A minibinder against a mycobacterial nitroreductase family protein

The target was a nitroreductase family protein from Mycobacterium.

Target sequence: MRAPSDDLWDVLATARTIRRFTDEPVDDLTLSRCLQAAAWAPSGANAQGWRFIVLRSPEQRAVVAEAAARALAVIEPVYGMARPAADDVGRQARNNRATYELHDRAGEFTSVLFAQKHYPTASELLLGGSIFPAMQNFLLAARAQGLGACPTGAATARCGDVRSQPRST

Starting binder: GRRVRIGRENVIVFFVDEDDPDSADFAELLRLLIELREDPGNEEVYERIYELLAKLGILDEEDEERRDRGDVVREFEFALV

The predicted pose of the binder on its target:
């Protein structure tokens, strides 16, 4: 956990720094400030509004933990990753160790499900870009308040971007 | 879950704790979203997601008036942070 920061440039420079997280609960006011920042993000021309679901129950944490484990199993062969040996102190081992720790501990933290609806439009090029600016604002606001936050790509669901393509394109 | 509006915009936050009677429904919604990501052509999952979105109060009146429930779901983007 890092100290809060009112310096924009410090926040920008350190927002993606993964730190060891504490078991300290995050109160609703702190989360609401992060979500307000997310809602201020520019959105696609067809965006209507936000629903944020703060997932704190053991049931939901268990689902997040399973999703993180499944995601790790998918990315390991893609990147040639494996859990590093305990005595491996190389640069790649340090990076891999951080990645494995994040996934192993995913169920220990509060997660937020971001949900945004888009109007159907002819301008399909702007789809998919609306939610990521909101996520970035969330991360910056979390960092500014001294919190660690990290998006998990494995738990991202983009229903509007999914096309049924049974072909191997 | 407990609903809270943030600001003056159409922004609704659902705080879901273990004591909430709909906590299991939110967990199932999350599970279905993960399943959809792993199998995006599964139309049965879209129908299940719609039912949960409606039950949990995530859909608005316009969404619930739509005939094609799968289209309603496909117009949402979801991300987990």
């Amino acid at each position: 956990m890092r100290a809060p920061s009112d310096d924009l440039w410090d926040v920008l420079a350190t927002a993606r720094t993964i730190r060891r997280f504490t078991d300290e609960p995050v109160d609703d006011l702190t989360l609401s400030r992060c979500l307000q920042a997310a809602a201020w993000a520019p959105s696609g021309a067809n965006a209507q509004g936000w629903r944020f679901i703060v997932l704190r129950s053991p049931e939901q944490r268990a689902v997040v933990a399973e999703a993180a484990a499944r995601a790790l199993a998918v990315i390991e062969p893609v990147y040639g990753m494996a859990r590093p040996a305990a005595d491996d102190v190389g640069r790649q081992a340090r990076n891999n160790r951080a990645t494995y720790e994040l996934h192993d501990r995913a169920g220990e933290f509060t997660s937020v499900l971001f949900a945004q609806k888009h109007y159907p439009t002819a301008s399909e090029l702007l789809l998919g870009g609306s939610i990521f600016p909101a996520m970035q604002n969330f991360l910056l606001a979390a960092r500014a308040q001294g919190l660690g936050a990290c998006p998990t790509g494995a738990a991202t669901a983009r229903c509007g971007d999914v096309r049924s393509q049974p072909r191997s394109t | 879950g407990r609903r809270v509006r943030i600001g003056r915009e159409n922004v609704i936050v659902f705080f879901v704790d273990e004591d909430d009677p709909d906590s299991a429904d939110f967990a199932e919604l999350l599970r279905l979203l993960i399943e959809l990501r792993e199998d995006p052509g599964n139309e049965e999952v879209y129908e299940r997601i719609y039912e949960l979105l409606a039950k949990l109060g995530i859909l608005d009146e316009e969404d619930e008036e739509r005939r094609d429930r799968g289209d309603v779901v496909r117009e949402f983007e979801f991300a987990l942070v």

All structures and effects on binding described here are a prediction model's plausible estimates, not measurements.

The first design combined F14S and L30F. Phe14, on the binder's second strand, lay against target Arg51 and Ile53, while Leu30, on its first helix, touched target Val63. With these mutations, predicted binding weakened, and the starting binder remained the incumbent. Ser14 kept the backbone hydrogen bonds but lost the packing, which may have outweighed the new contacts of Phe30 with target Val64, Ala67 and Ala155.

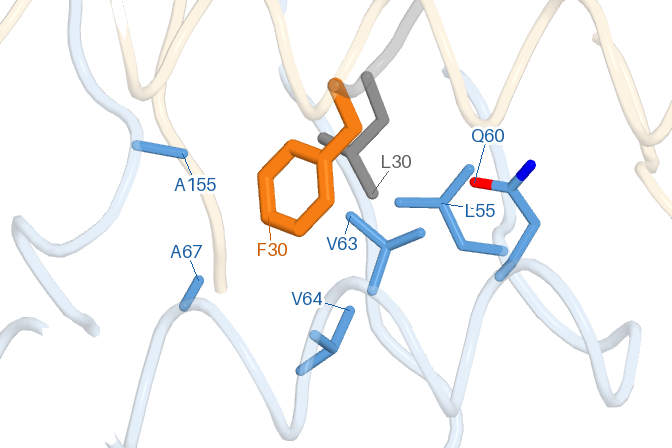
L30F near target Val63, Val64, Ala67 and Ala155, with the old side chain gray, the new one orange and target residues blue. Only one of the repeated predictions is pictured each time, with dashes for its possible hydrogen bonds; the text goes by what most predictions agree on, which may be fewer bonds.

Next came A24Y and L36D in the binder's first helix, where Ala24 grazed target Glu59 and Leu36 rested on target Cys159. The pair made the binder less sticky in the model and was dropped. Tyr24 hydrogen-bonded to Glu59, but binder Ser23 lost its bonds to target Gln60, and Asp36 left the cysteine. Either loss could have been responsible.

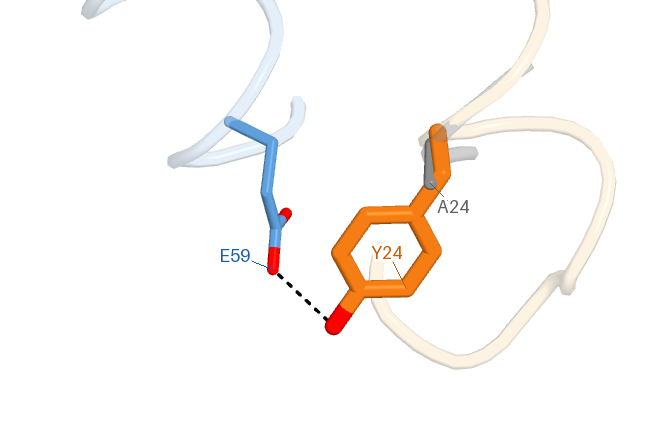
A24Y beside target Glu59.

R74M changed an arginine on the binder's third strand that only brushed target Cys159 and Gly160. Predicted association was strongly favored over the starting binder, and this design became the incumbent. Met74 packed against target Gln116 and Lys117 and formed a backbone hydrogen bond with Cys159. The pose shifted, and the strand's pairing slid by two residues. Removing a positive charge near Lys117 while keeping a long, flexible side chain plausibly allowed this arrangement.

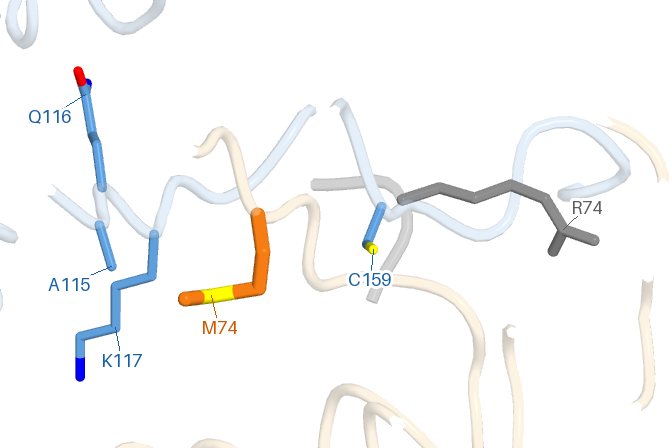
R74M with target Ala115, Gln116, Lys117 and Cys159, the old binder superimposed on the new pose.

A79V enlarged a third-strand alanine whose backbone now paired with target Val112. The mutation was expected to leave binding about as it was, and was not kept. Valine preserved the pairing and reached target Phe114, Met135 and Phe138, but binder Phe76 lost contact with target Cys159, perhaps offsetting the gain.

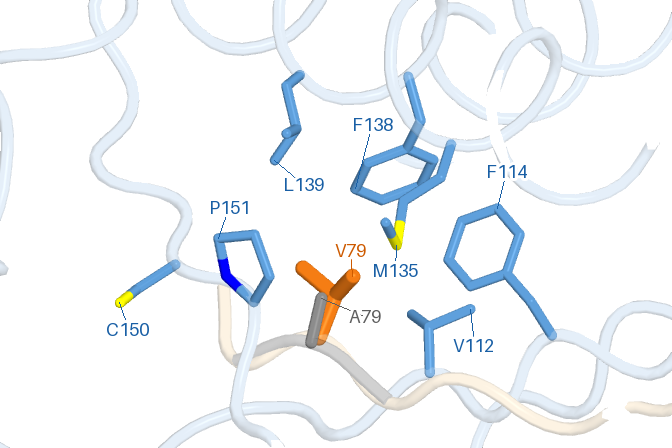
A79V among target Val112, Phe114, Met135 and Phe138.

Y50W and F78L were tried together. Tyr50, on the binder's second helix, touched target Cys159 and hydrogen-bonded to its backbone, while binder Phe78 lay among target Val64, Ser111, Leu113, Thr152 and Ala155. There was reason to expect stronger binding, and both mutations joined R74M in the incumbent. Trp50 kept the packing without the hydrogen bond, and Leu78 retained Leu113, Ala155 and a backbone bond to Thr152. Binder Val81 gained target Thr110 and Ala149, and binder Tyr46 gained target Gln165. The smaller leucine may have let the strand's end settle, although neither mutation was tested alone.

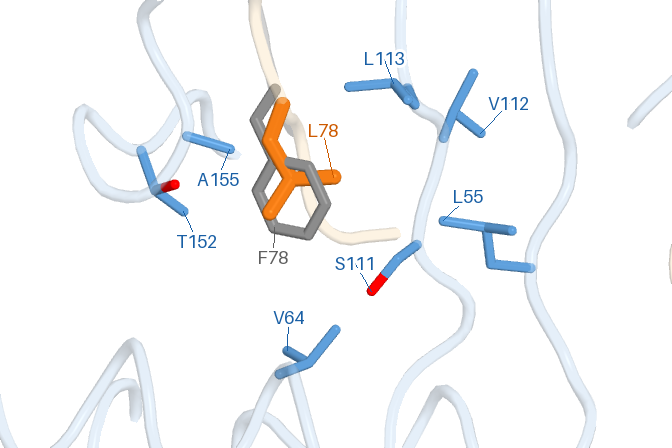
F78L among target Val64, Ser111, Leu113, Thr152 and Ala155.

V16F replaced a second-strand valine that paired with the backbone of target Val54 and leaned on target Leu55. With this mutation, computed binding weakened, so valine stayed. Phe16 lost both interactions, and the salt bridge between binder Arg2 and target Asp28 disappeared. The ring was probably too bulky for the strands to remain paired here.

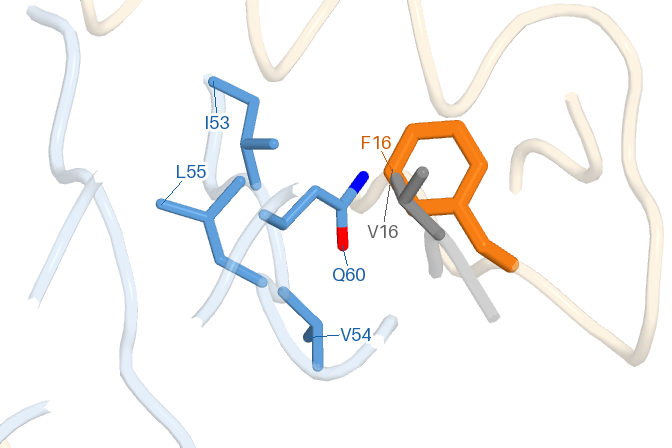
V16F near target Ile53, Val54, Leu55 and Gln60.

V16R altered the same valine, together with F76Y, whose phenylalanine rested on target Leu113, Ala115 and Ala157. The modelled binder became far less sticky, and the incumbent stood. Tyr76 kept those contacts and added target Cys159, whereas Arg16 lost its hold on target Val54 and Leu55. A large residue at binder position 16 again seemed poorly tolerated, though a hydroxyl in the nonpolar site around position 76 may also have cost something.

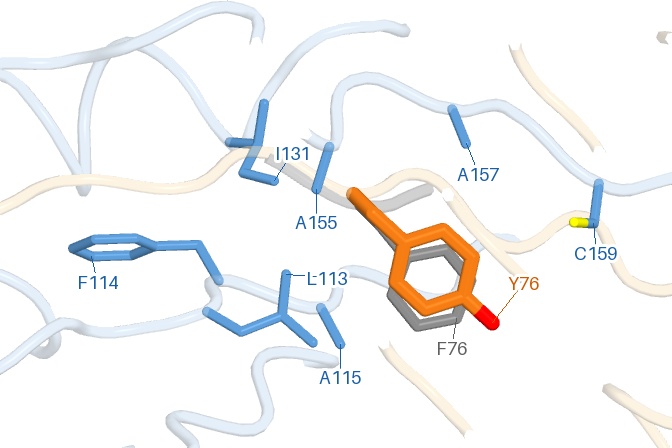
F76Y among target Leu113, Ala115, Ala157 and Cys159.

R37D reversed the charge of a first-helix residue touching target Ala154. Predicted association was on par with the incumbent, which was retained. Asp37 touched target Thr156 instead. Neither side chain formed a salt bridge with the target, which suggested that charge mattered little here.

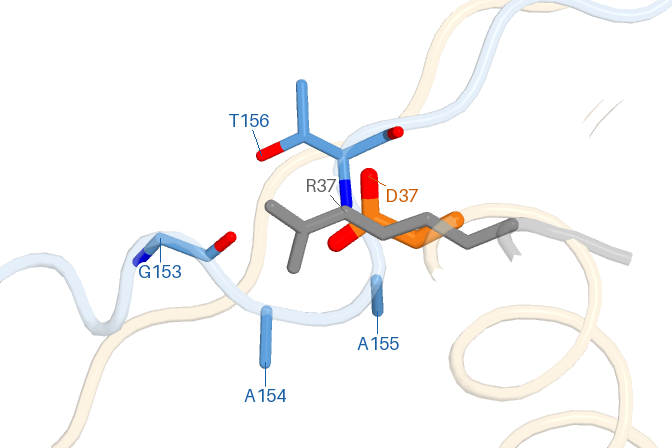
R37D beside target Gly153, Ala154, Ala155 and Thr156.

The next design paired I12K with E75F. Binder Ile12 lay against target Arg51, while binder Glu75 touched target His118, hydrogen-bonded to target Gly129 and formed a salt bridge with target Arg158. The mutations were expected to leave binding essentially unchanged, and neither was adopted. Lys12 brought a like charge near Arg51, and Phe75 exchanged its polar side-chain interactions for packing on target Glu124 and Gly128. Both kept their backbone pairing, which may explain the tolerance.

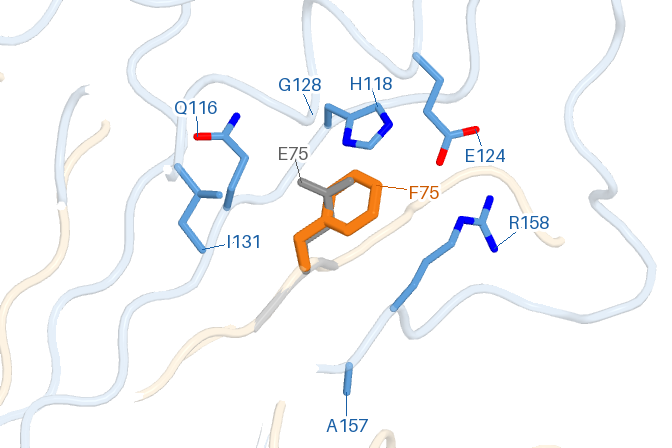
E75F among target His118, Glu124, Gly128 and Arg158.

V73H changed a third-strand valine that paired with target His118 and also touched target Pro120 and Arg158. There was reason to expect neither stronger nor weaker binding, and the incumbent stayed. His73 held His118 and Pro120 while trading Arg158 for target Gly160 and Asp161, apparently an even exchange.

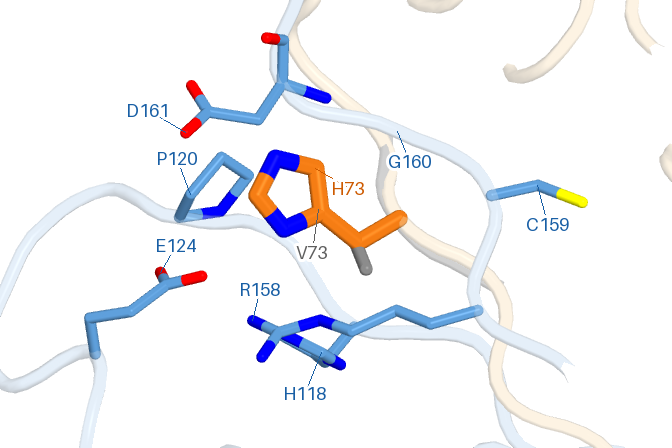
V73H near target His118, Pro120, Arg158, Gly160 and Asp161.

L33A and D63Q came together. Binder Leu33 contacted target Leu113, and Asp63, on the binder's third helix, made a salt bridge with target Lys117 and a hydrogen bond to target Tyr119. With both mutations, predicted binding fell sharply, and they were discarded. Ala33 no longer reached Leu113, and Gln63 touched Lys117 but made neither polar interaction. Lost hydrophobic contact and lost charge pairing could each have contributed.

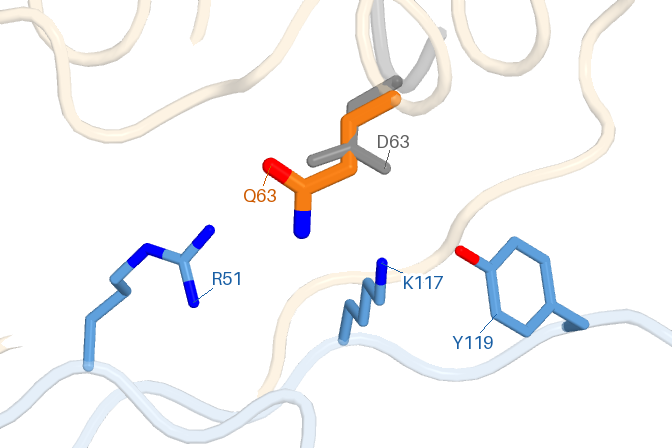
D63Q with target Arg51, Lys117 and Tyr119.

D71I was then combined with F76V. Asp71, in a binder loop, skimmed target His118, Tyr119 and Pro120, while binder Phe76 occupied the target's patch of Leu113, Ala115 and Ala157. The pair left the binder much less sticky in the prediction and was rejected. The pose shifted: Ile71 reached target Ala115, and Val76 paired with target Val112, formerly the partner of binder Ala79. Binder Leu33 lost target Leu113, and binder Asp63 lost its bond to target Tyr119. The altered hydrophobic pattern may have drawn the strand into a register that suited the helices poorly.

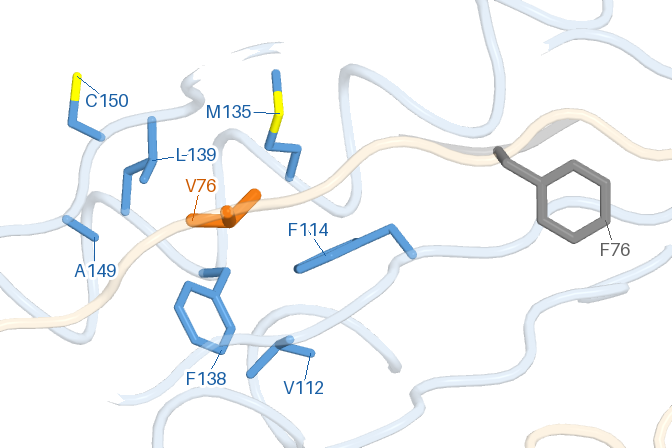
F76V with target Val112, Phe114, Met135 and Phe138, the old binder superimposed on the new pose.

D17M and S23L replaced two polar binder residues. Asp17, in a loop, formed a salt bridge with target Arg56, and Ser23, in the first helix, hydrogen-bonded to target Ser57, Glu59 and Gln60. Modelled association was disfavored relative to the incumbent, which was kept. Met17 scarcely met Arg56, and Leu23 merely rested on Ser57 and Gln60. Nonpolar side chains presumably could not satisfy this polar surface.

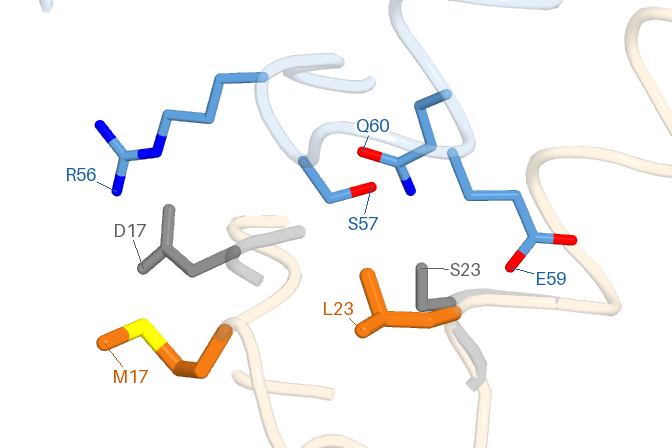
S23L and D17M near target Arg56, Ser57, Glu59 and Gln60.

L29F enlarged a first-helix leucine in marginal contact with target Leu113. It was expected to make little difference to binding and was not carried forward. Phe29 did pack against Leu113, but binder residues 33, 76 and 78 already touched that side chain, so further cover may have added little.

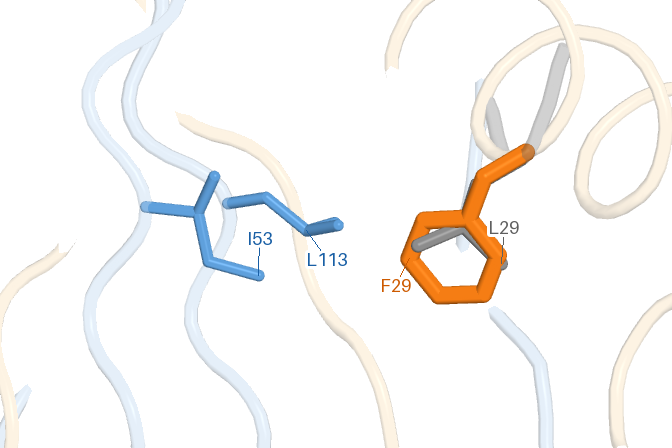
L29F beside target Ile53 and Leu113.

V73R returned to the binder valine lying against target His118, Pro120 and Arg158. There was reason to expect about the same affinity, and the incumbent remained. Arg73 kept the backbone pairing and formed a salt bridge with target Glu124, but lost Arg158. As with histidine, the backbone seemed to matter more here than the side chain.

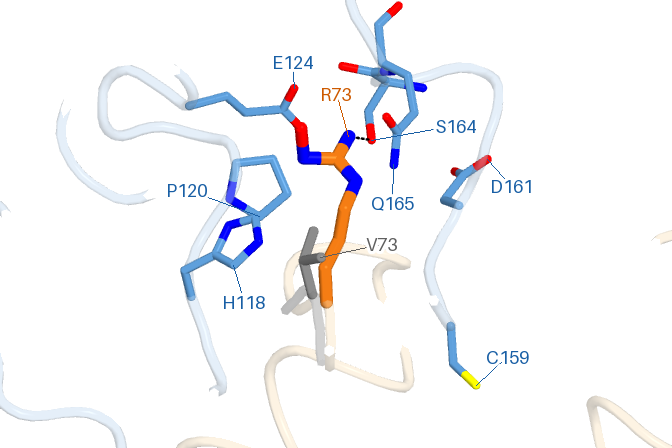
V73R near target His118, Pro120 and Glu124.

The best design overall carried Y50W, R74M and F78L, and was predicted to bind far better than the starting binder.

Final binder: GRRVRIGRENVIVFFVDEDDPDSADFAELLRLLIELREDPGNEEVYERIWELLAKLGILDEEDEERRDRGDVVMEFELALV

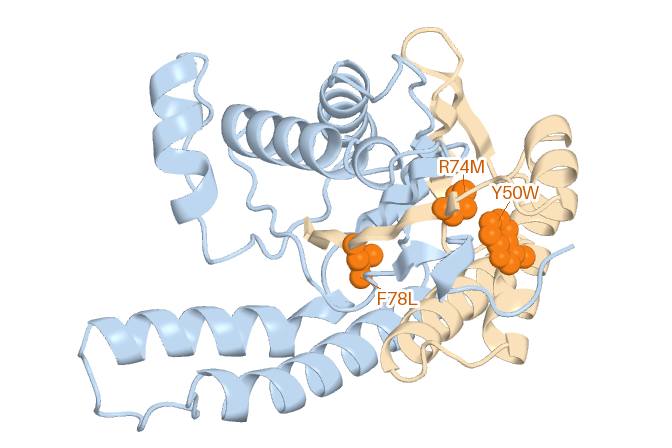
The final complex, with the target pale blue, the binder pale orange and the side chains changed by Y50W, R74M and F78L as orange spheres.

The predictions favored a binder that paired two strands with the target's backbone: binder residues 12 to 16 along target Trp50 to Val54, and binder residues 73 to 81 between the target's Thr110 to His118 and Cys150 to Cys159 segments. Methionine in place of arginine at binder position 74 gave the largest gain, and Trp50 with Leu78 helped as a pair. The preferred binder kept a compact valine at 16, hydrophobic side chains at 14, 33, 36 and 76, aspartates at 17 and 63 facing target Arg56 and Lys117, and a small hydrogen-bonding residue at 23. Of these retained positions, only 16 was tested alone.

The predictions disfavored bulk at binder position 16, along with designs that stripped away those hydrophobic contacts or polar partners, or slid the third strand further. Binder positions 12, 29, 37, 73, 75 and 79 tolerated the mutations tried, but new contacts there brought no clear gain in predicted affinity.